Student: The target is a cyclase from Nocardiaceae, or possibly one domain of it: MAFTIRLNTSIAANPADVFGLESDAVVHAESQGAYGESVRVDSKRSALRLGDEIDIRSRHLGVWFTLTSRITEYEPVRYFVDEQVTGPFASMRHEHFFLARRGHTQMVDIMSVEFRGGRLGAAVLDIPGKLYLRRVLCVRNAYIKKRAEAVRETRDP

The starting design is a 68-residue minibinder: SMTVKETIEFLQRLIGDLKIALAMLQELEAVSDDEEELKEVRRLIRQTKRNIKIAKRGLAAARRKYGQ

The predicted pose of the binder on its target:
């Protein structure tokens, strides 16, 4: 069965800075350092663009996983989407929105996931997996918020 | 027909999935500082452990039937 995770993160920084950090593969790996994450991008640039593929290697639950994701939709500063090409899920699609608000950015994540299931499907994994993956995204978003707000402070002391 | 052998394969996959679910929940229990989340996670851990035990008993019973 598929499930969806939605996160809203209020960041005291402009949308271009938040977008730039969220769409940077090196920053992604830094944000997931707790999971030993390393990344490689087929384009060789860290700033992701439409059609770029990112290979992500990370450790979860004592096991190393690899995921290849592709940027399938892209609107600079406003939003982008990445989708699993190969990896541990049956499917994964992650939408990233960057909504300008007075004095801040509302960063919205919508991640739709389906686990690979046996004959019963993935129902027994859906609730535990949703909670676990939500935690993983919260860790990433906390790092992005910290980085973006620190950049704004240097620019506008 | 297909029932006993397919039942064994089914239970093996189910036990595998339940063990993964348990590992996810145990990781969350170890790192969470939210009391409401911890209540739900602990409830799910107990339920998952119970379901693993039940599935293992079912697997053992199915294996005895297949060997007959």
């Amino acid at each position: 069965m598929a499930f969806t995770i939605r996160l809203n993160t209020s960041i005291a920084a402009n949308p271009a800075d938040v977008f730039g950090l969220e769409s940077d593969a090196v920053v992604h790996a830094e944000s997931q350092g707790a999971y030993g994450e390393s990344v490689r991008v087929d384009s060789k640039r860290s700033a992701l663009r439409l059609g770029d593929e990112i290979d992500i290697r990370s450790r979860h639950l004592g096991v190393w996983f690899t995921l290849t994701s592709r940027i399938t939709e892209y609107e600079p500063v406003r939003y982008f989407v990445d989708e699993q090409v190969t990896g541990p899920f049956a499917s994964m699609r992650h939408e990233h929105f960057f909504l300008a608000r007075r004095g801040h950015t509302q960063m919205v994540d919508i991640m739709s996931v389906e686990f690979r299931g046996g004959r019963l499907g993935a129902a027994v994994l859906d609730i535990p997996g949703k909670l676990y993956l939500r935690r993983v995204l919260c860790v990433r978003n906390a790092y992005i918020k910290k980085r973006a707000e620190a950049v704004r402070e240097t620019r506008d002391p | 027909s297909m029932t006993v052998k397919e039942t064994i394969e089914f239970l093996q996959r189910l036990i595998g999935d339940l063990k993964i679910a348990l590992a996810m929940l145990q990781e969350l229990e170890a790192v969470s500082d939210d009391e409401e989340e911890l209540k739900e996670v602990r409830r799910l851990i107990r339920q998952t452990k119970r379901n693993i035990k039940i599935a293992k008993r079912g697997l053992a019973a199915a294996r005895r039937k297949y060997g007959q």

Where do they meet?

Tutor: The site is largely hydrophobic: the target's helical residues Leu120, Gly121, Val124, Leu125, Ile127, Pro128, Gly129, Leu131, Tyr132 and Arg135, with Leu61, Phe115 and Gly117 in loops. The binder's first helix lies along it. All structures and binding effects here are computed, and none is measured.

Student: My claim is that the F10L mutant and the starting design bind about equally. True or false?

Tutor: False; the mutant is predicted to bind better. In the first helix, Leu10 meets the target's Leu120 just as Phe10 does, while the binder's Met24 loses touch with the target's Phe115. These contacts don't explain the gain. F10L is carried forward.

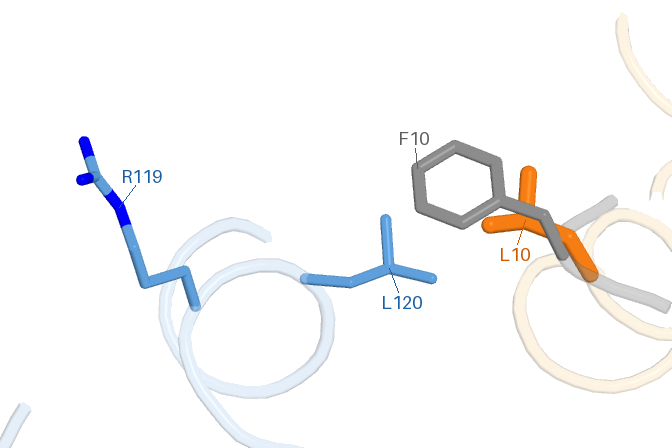
F10L near the target's Arg119 and Leu120, with the old side chain gray, the new one orange and target residues blue. In every panel, a dashed line is a polar contact in that particular model; only those that persist from model to model count as bonds in the text.

Student: Is L28V together with E40Y a gain or a loss against that design?

Tutor: A predicted gain. Val28 keeps the contacts of Leu28 with the target's Leu131, Tyr132 and Arg135. In the second helix, Glu40 has no steady partner, whereas Tyr40 rests against the target's Ile127 and Leu131. Covering those hydrophobic side chains with a ring plausibly helps, though neither change is tested alone. Both join the best design so far.

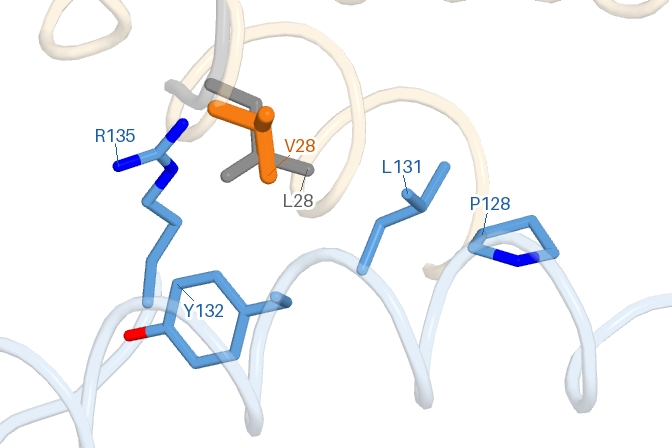
L28V with the target's Pro128, Leu131, Tyr132 and Arg135.

Student: Does a mutant with L18I and A21V retain less affinity than the best design so far?

Tutor: Yes, far less is predicted. Beforehand, Leu18 touches the target's Val124 and Ala21 touches its Pro128; afterwards, the binder has no reliable placement. Both new residues branch close to the backbone, which may crowd the site or strain the helix, but their effects can't be separated.

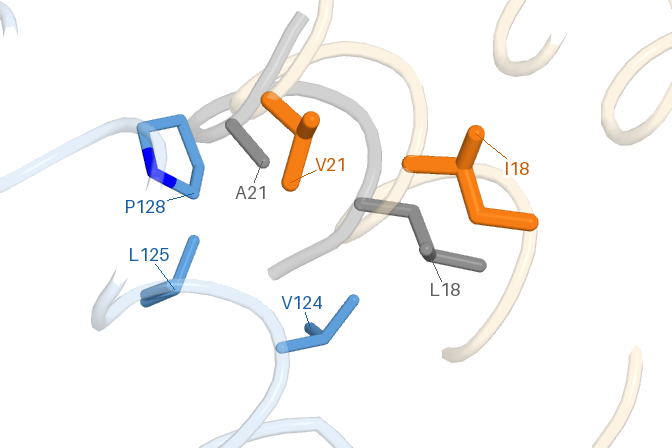
A21V and L18I beside the target's Val124, Leu125 and Pro128.

Student: If we make E37F, do we lose affinity?

Tutor: Yes, predicted affinity falls sharply. Glu37, in the second helix, forms a salt bridge with the target's Arg135. Phenylalanine has no charge to offer, and the mutant's position on the target becomes uncertain. The charge pair probably helps anchor this end of the interface.

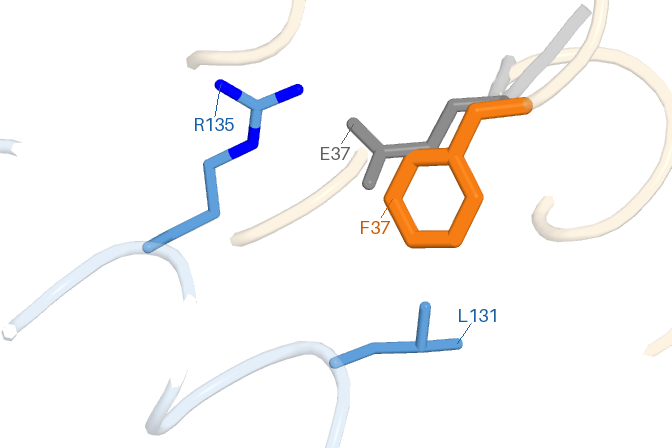
E37F laid onto the earlier design's pose, near the target's Leu131 and Arg135.

Student: Suppose I say that E27D with V28A leaves binding about equal. Is that true?

Tutor: No, the computed binding is worse. Asp27 still meets the target's Tyr132, as Glu27 does. Ala28, however, only grazes the target's Leu131 and gives up valine's contacts with Tyr132 and Arg135. The binder's Tyr40 also loses Leu131. Alanine may be too small here, though Asp27 could contribute to the loss.

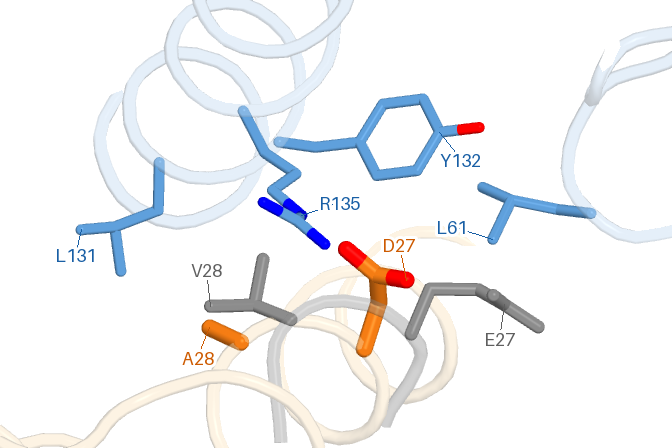
E27D and V28A with the target's Leu61, Leu131, Tyr132 and Arg135.

Student: Do L18M and M24I together amount to a gain or a loss?

Tutor: A large loss, by prediction. Met18 only brushes the target's Val124, a steady partner of Leu18. Ile24 keeps methionine's contacts with the target's Leu61, Pro128 and Tyr132 but misses Gly129, and the binder's Asp17 loses the target's Leu125. Either change could be responsible.

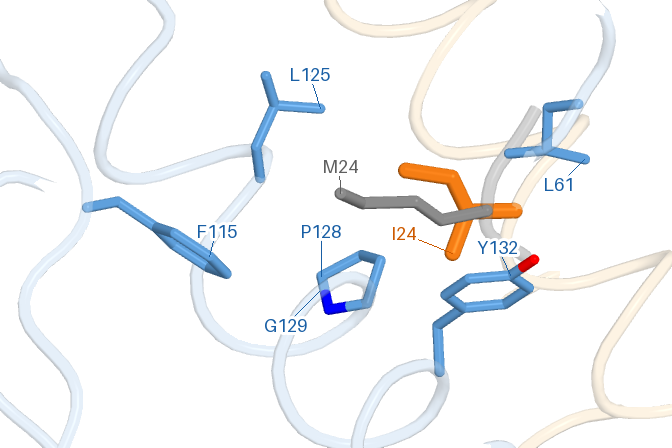
M24I among the target's Leu61, Phe115, Leu125, Pro128, Gly129 and Tyr132.

Student: Does A21N retain less affinity?

Tutor: Yes, much less is expected. Ala21 sets its methyl group against the target's Pro128, and with asparagine no dependable bound arrangement emerges. A larger, polar side chain probably lacks both room and hydrogen-bond partners there.

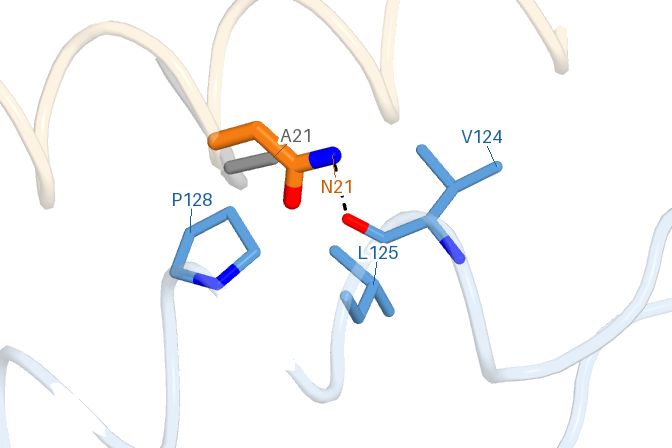
A21N beside the target's Val124, Leu125 and Pro128.

Student: If we make L18M alone, do we lose affinity?

Tutor: No, predicted affinity is about the same. Met18 lies against the target's Val124 as Leu18 does, one hydrophobic chain replacing another. That points to M24I as the main trouble in the earlier pair. With no gain, Leu18 stays.

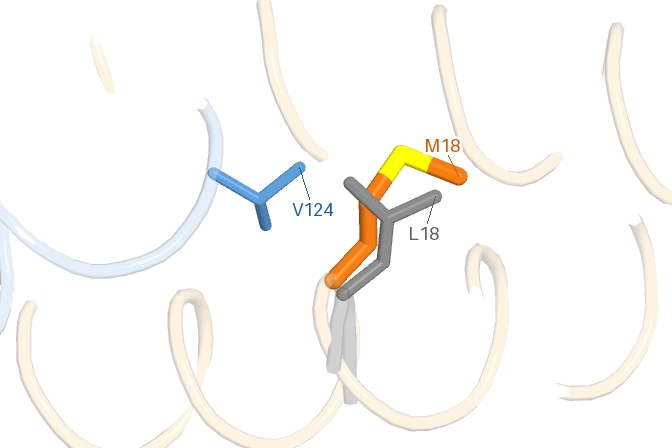
L18M next to the target's Val124.

Student: True or false: M24V binds about as well as the best design so far?

Tutor: False; it is modelled as binding far worse. Like isoleucine, Val24 touches the target's Leu61, Pro128 and Tyr132 but not Gly129. The binder's Asp17 also loses the target's Leu125, and Val28 loses Arg135. Methionine's long, flexible chain seems to reach a recess beside the glycine that shorter, branched residues cannot fill.

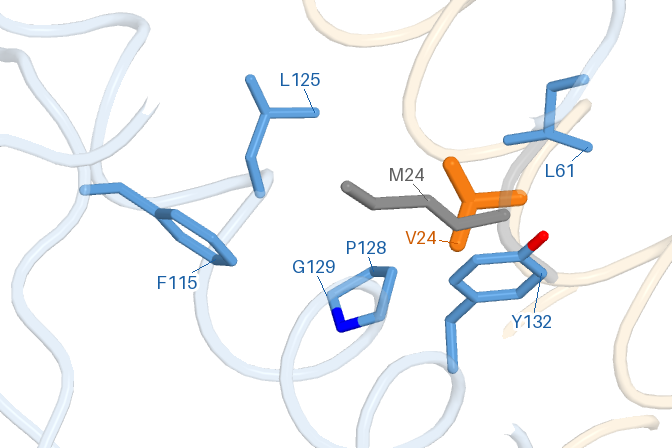
M24V among the target's Leu61, Phe115, Leu125, Pro128, Gly129 and Tyr132.

Student: Which way does L14Y move binding?

Tutor: Seemingly neither way; the prediction is a wash. The binder's Leu14 touches the target's Leu120, and Tyr14 reaches Val124 as well. The ring apparently has room, but an added contact need not bring an advantage. Leu14 stays.

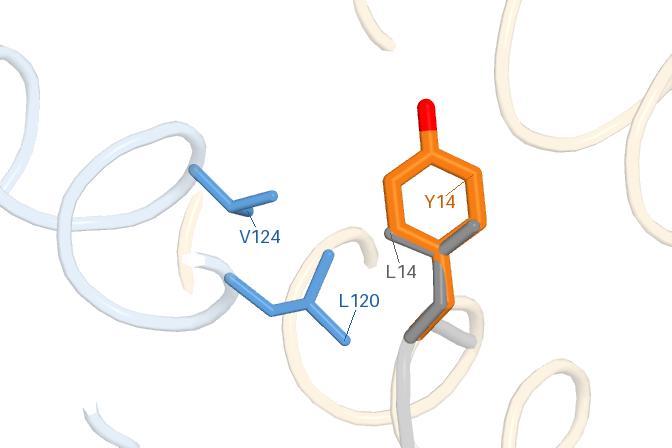
L14Y with the target's Leu120 and Val124.

Student: Does L25F hold less affinity than the best design so far?

Tutor: Yes, far less in the prediction. Leu25 touches the target's Pro128; Phe25 adds Ile127 and Leu131, and the binder's Ser32 gains a hydrogen bond to the target's Arg135. But the binder's Asp17, Val28 and Tyr40 lose Leu125, Arg135 and Ile127, respectively. The ring may intrude on the space used by Tyr40 and shift the whole binder.

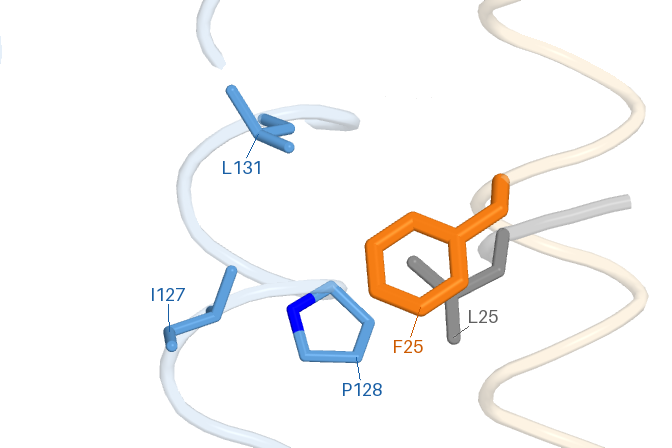
L25F against the target's Ile127, Pro128 and Leu131.

Student: If we make A21E, does affinity drop?

Tutor: Yes, the expected drop is large. Alanine's close fit against the target's Pro128 gives way to a complex with no trustworthy pose. Glutamate would put bulk and charge against a nonpolar surface. Valine, in a double mutant, and asparagine give similar results, so size may be the shared problem.

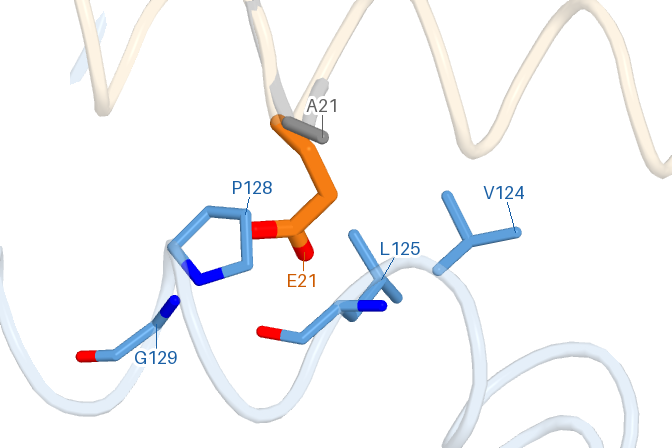
A21E laid onto the earlier design's pose, near the target's Val124, Leu125, Pro128 and Gly129.

Student: I claim M24E leaves binding about equal. True or false?

Tutor: False; predicted binding is far worse. Met24 nestles among the target's Leu61, Pro128, Gly129 and Tyr132, whereas the glutamate mutant can't be placed with confidence. Glutamate is also long and flexible, but burying its charge is probably costly. The position seems to need both reach and nonpolar character.

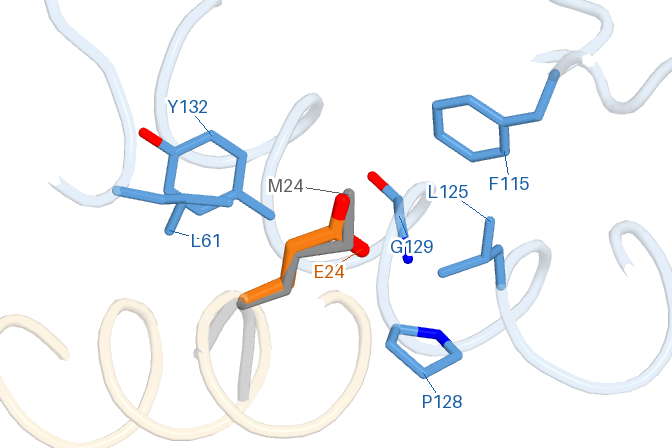
M24E laid onto the earlier design's pose, among the target's Leu61, Phe115, Leu125, Pro128, Gly129 and Tyr132.

Student: Is L10F, restoring the original residue, a gain or a loss?

Tutor: Neither, as computed. In the current design Leu10 only skims the target's Leu120. Phe10 makes fuller contact, and the binder's Ser32 gains a hydrogen bond to the target's Arg135. Leucine's earlier advantage doesn't reappear in this background, so any preference is uncertain. Leu10 stays.

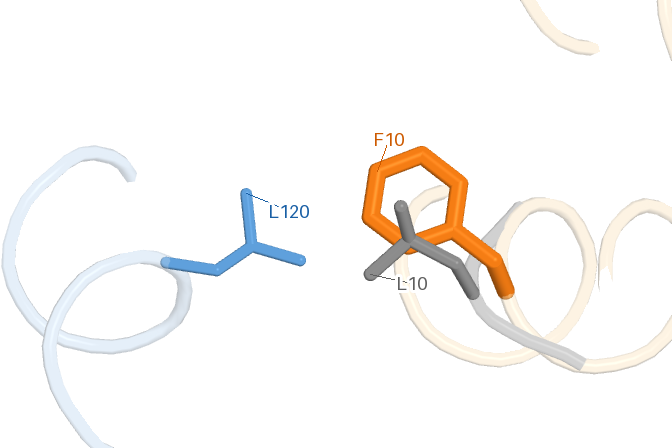
L10F beside the target's Leu120.

Student: Does D17Y retain less affinity?

Tutor: No, it is predicted to hold more. Asp17, in the first helix, puts a charge against the target's hydrophobic Val124 and Leu125. Tyr17 keeps those contacts and extends over Leu120 and Gly121, while the binder's Arg13 also comes to touch Leu120. Glycine has no side chain, so it likely leaves a shallow surface that suits a ring. D17Y joins the best design so far.

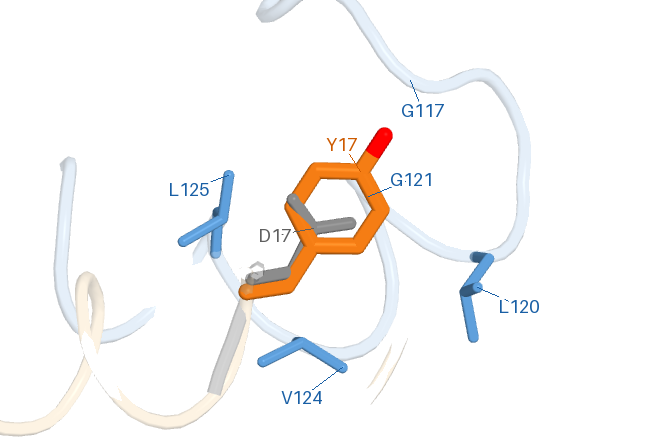
D17Y with the target's Gly117, Leu120, Gly121, Val124 and Leu125.

Student: If we now make L25V, do we lose affinity?

Tutor: No, modelled affinity is roughly kept. Val25 touches the target's Pro128 just as Leu25 does. Set beside the phenylalanine result, this suggests that a modest aliphatic side chain is enough. Leu25 stays.

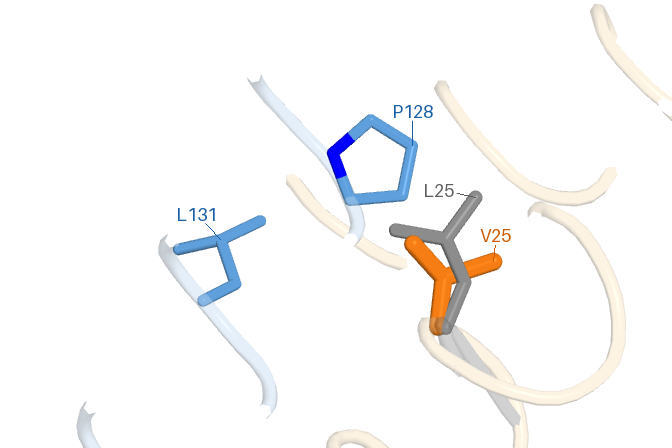
L25V near the target's Pro128 and Leu131.

Student: My claim is that L18Q binds about as well as the best design so far. Is it true?

Tutor: True, they are predicted to be about equal. Gln18 keeps leucine's contact with the target's Val124. Since methionine is also tolerated, the position may be partly exposed, letting glutamine's amide face water. Leu18 stays.

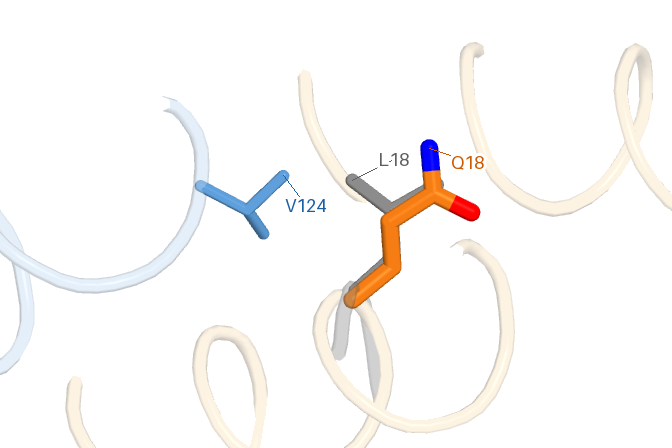
L18Q next to the target's Val124.

Student: Is R13E with L44F a gain or a loss?

Tutor: A predicted loss. Glu13 still touches the target's Leu120, as Arg13 does. In the second helix, Leu44 is at the fringe of the target's Ile127 and Leu131, while Phe44 presses against Ile127 and Pro128. The contacts don't explain the decline, which could come from the reversed charge, the larger ring or both. Neither is kept.

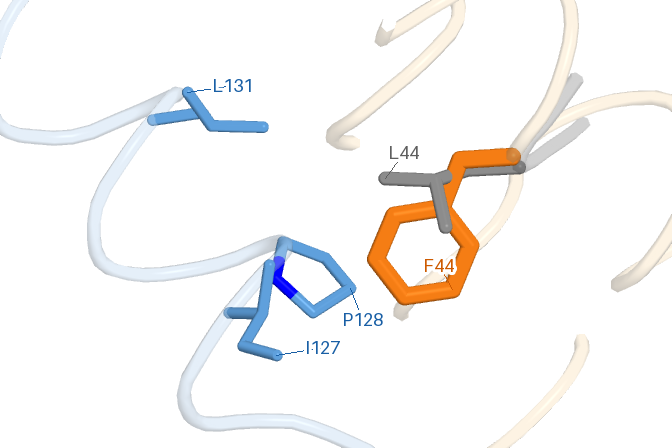
L44F with the target's Ile127, Pro128 and Leu131.

Student: Which design is best overall?

Tutor: The one carrying F10L, D17Y, L28V and E40Y. It is predicted to bind far better than the start, with a confidently modelled interface: SMTVKETIELLQRLIGYLKIALAMLQEVEAVSDDEEELKYVRRLIRQTKRNIKIAKRGLAAARRKYGQ

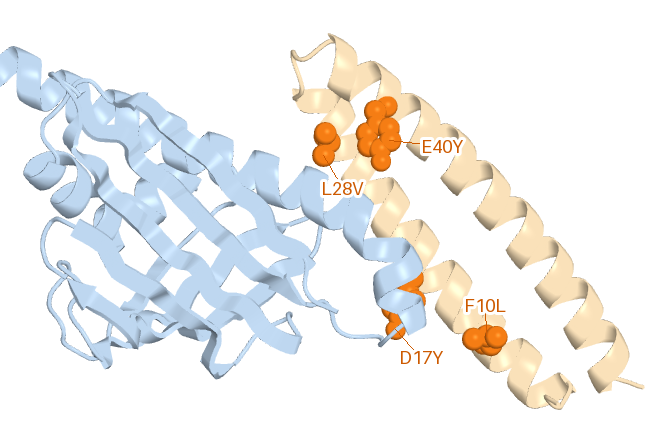
The whole final complex, with the target pale blue, the binder pale orange and side chains that differ from the start as orange spheres.

Student: What does this target want from a binder?

Tutor: The predictions favor a helix with tiny Ala21 against the target's Pro128, and long, nonpolar Met24 reaching among Leu61, Phe115, Pro128, Gly129 and Tyr132. They favor tyrosine at binder position 17 over the target's Leu120 to Leu125 patch, and acidic Glu37 paired with Arg135. The binder's Val28 and Tyr40, favored as a pair, cover the region around the target's Leu131. Binder positions 10, 14 and 18 look more forgiving, and 25 accepts leucine or valine.

They disfavor enlarging the binder's Ala21, replacing Met24 with a branched or acidic residue, putting phenylalanine at 25 and removing the salt bridge. The pairs E27D with V28A and R13E with L44F also look unfavorable. Extra contacts seem to help only when the existing fit survives.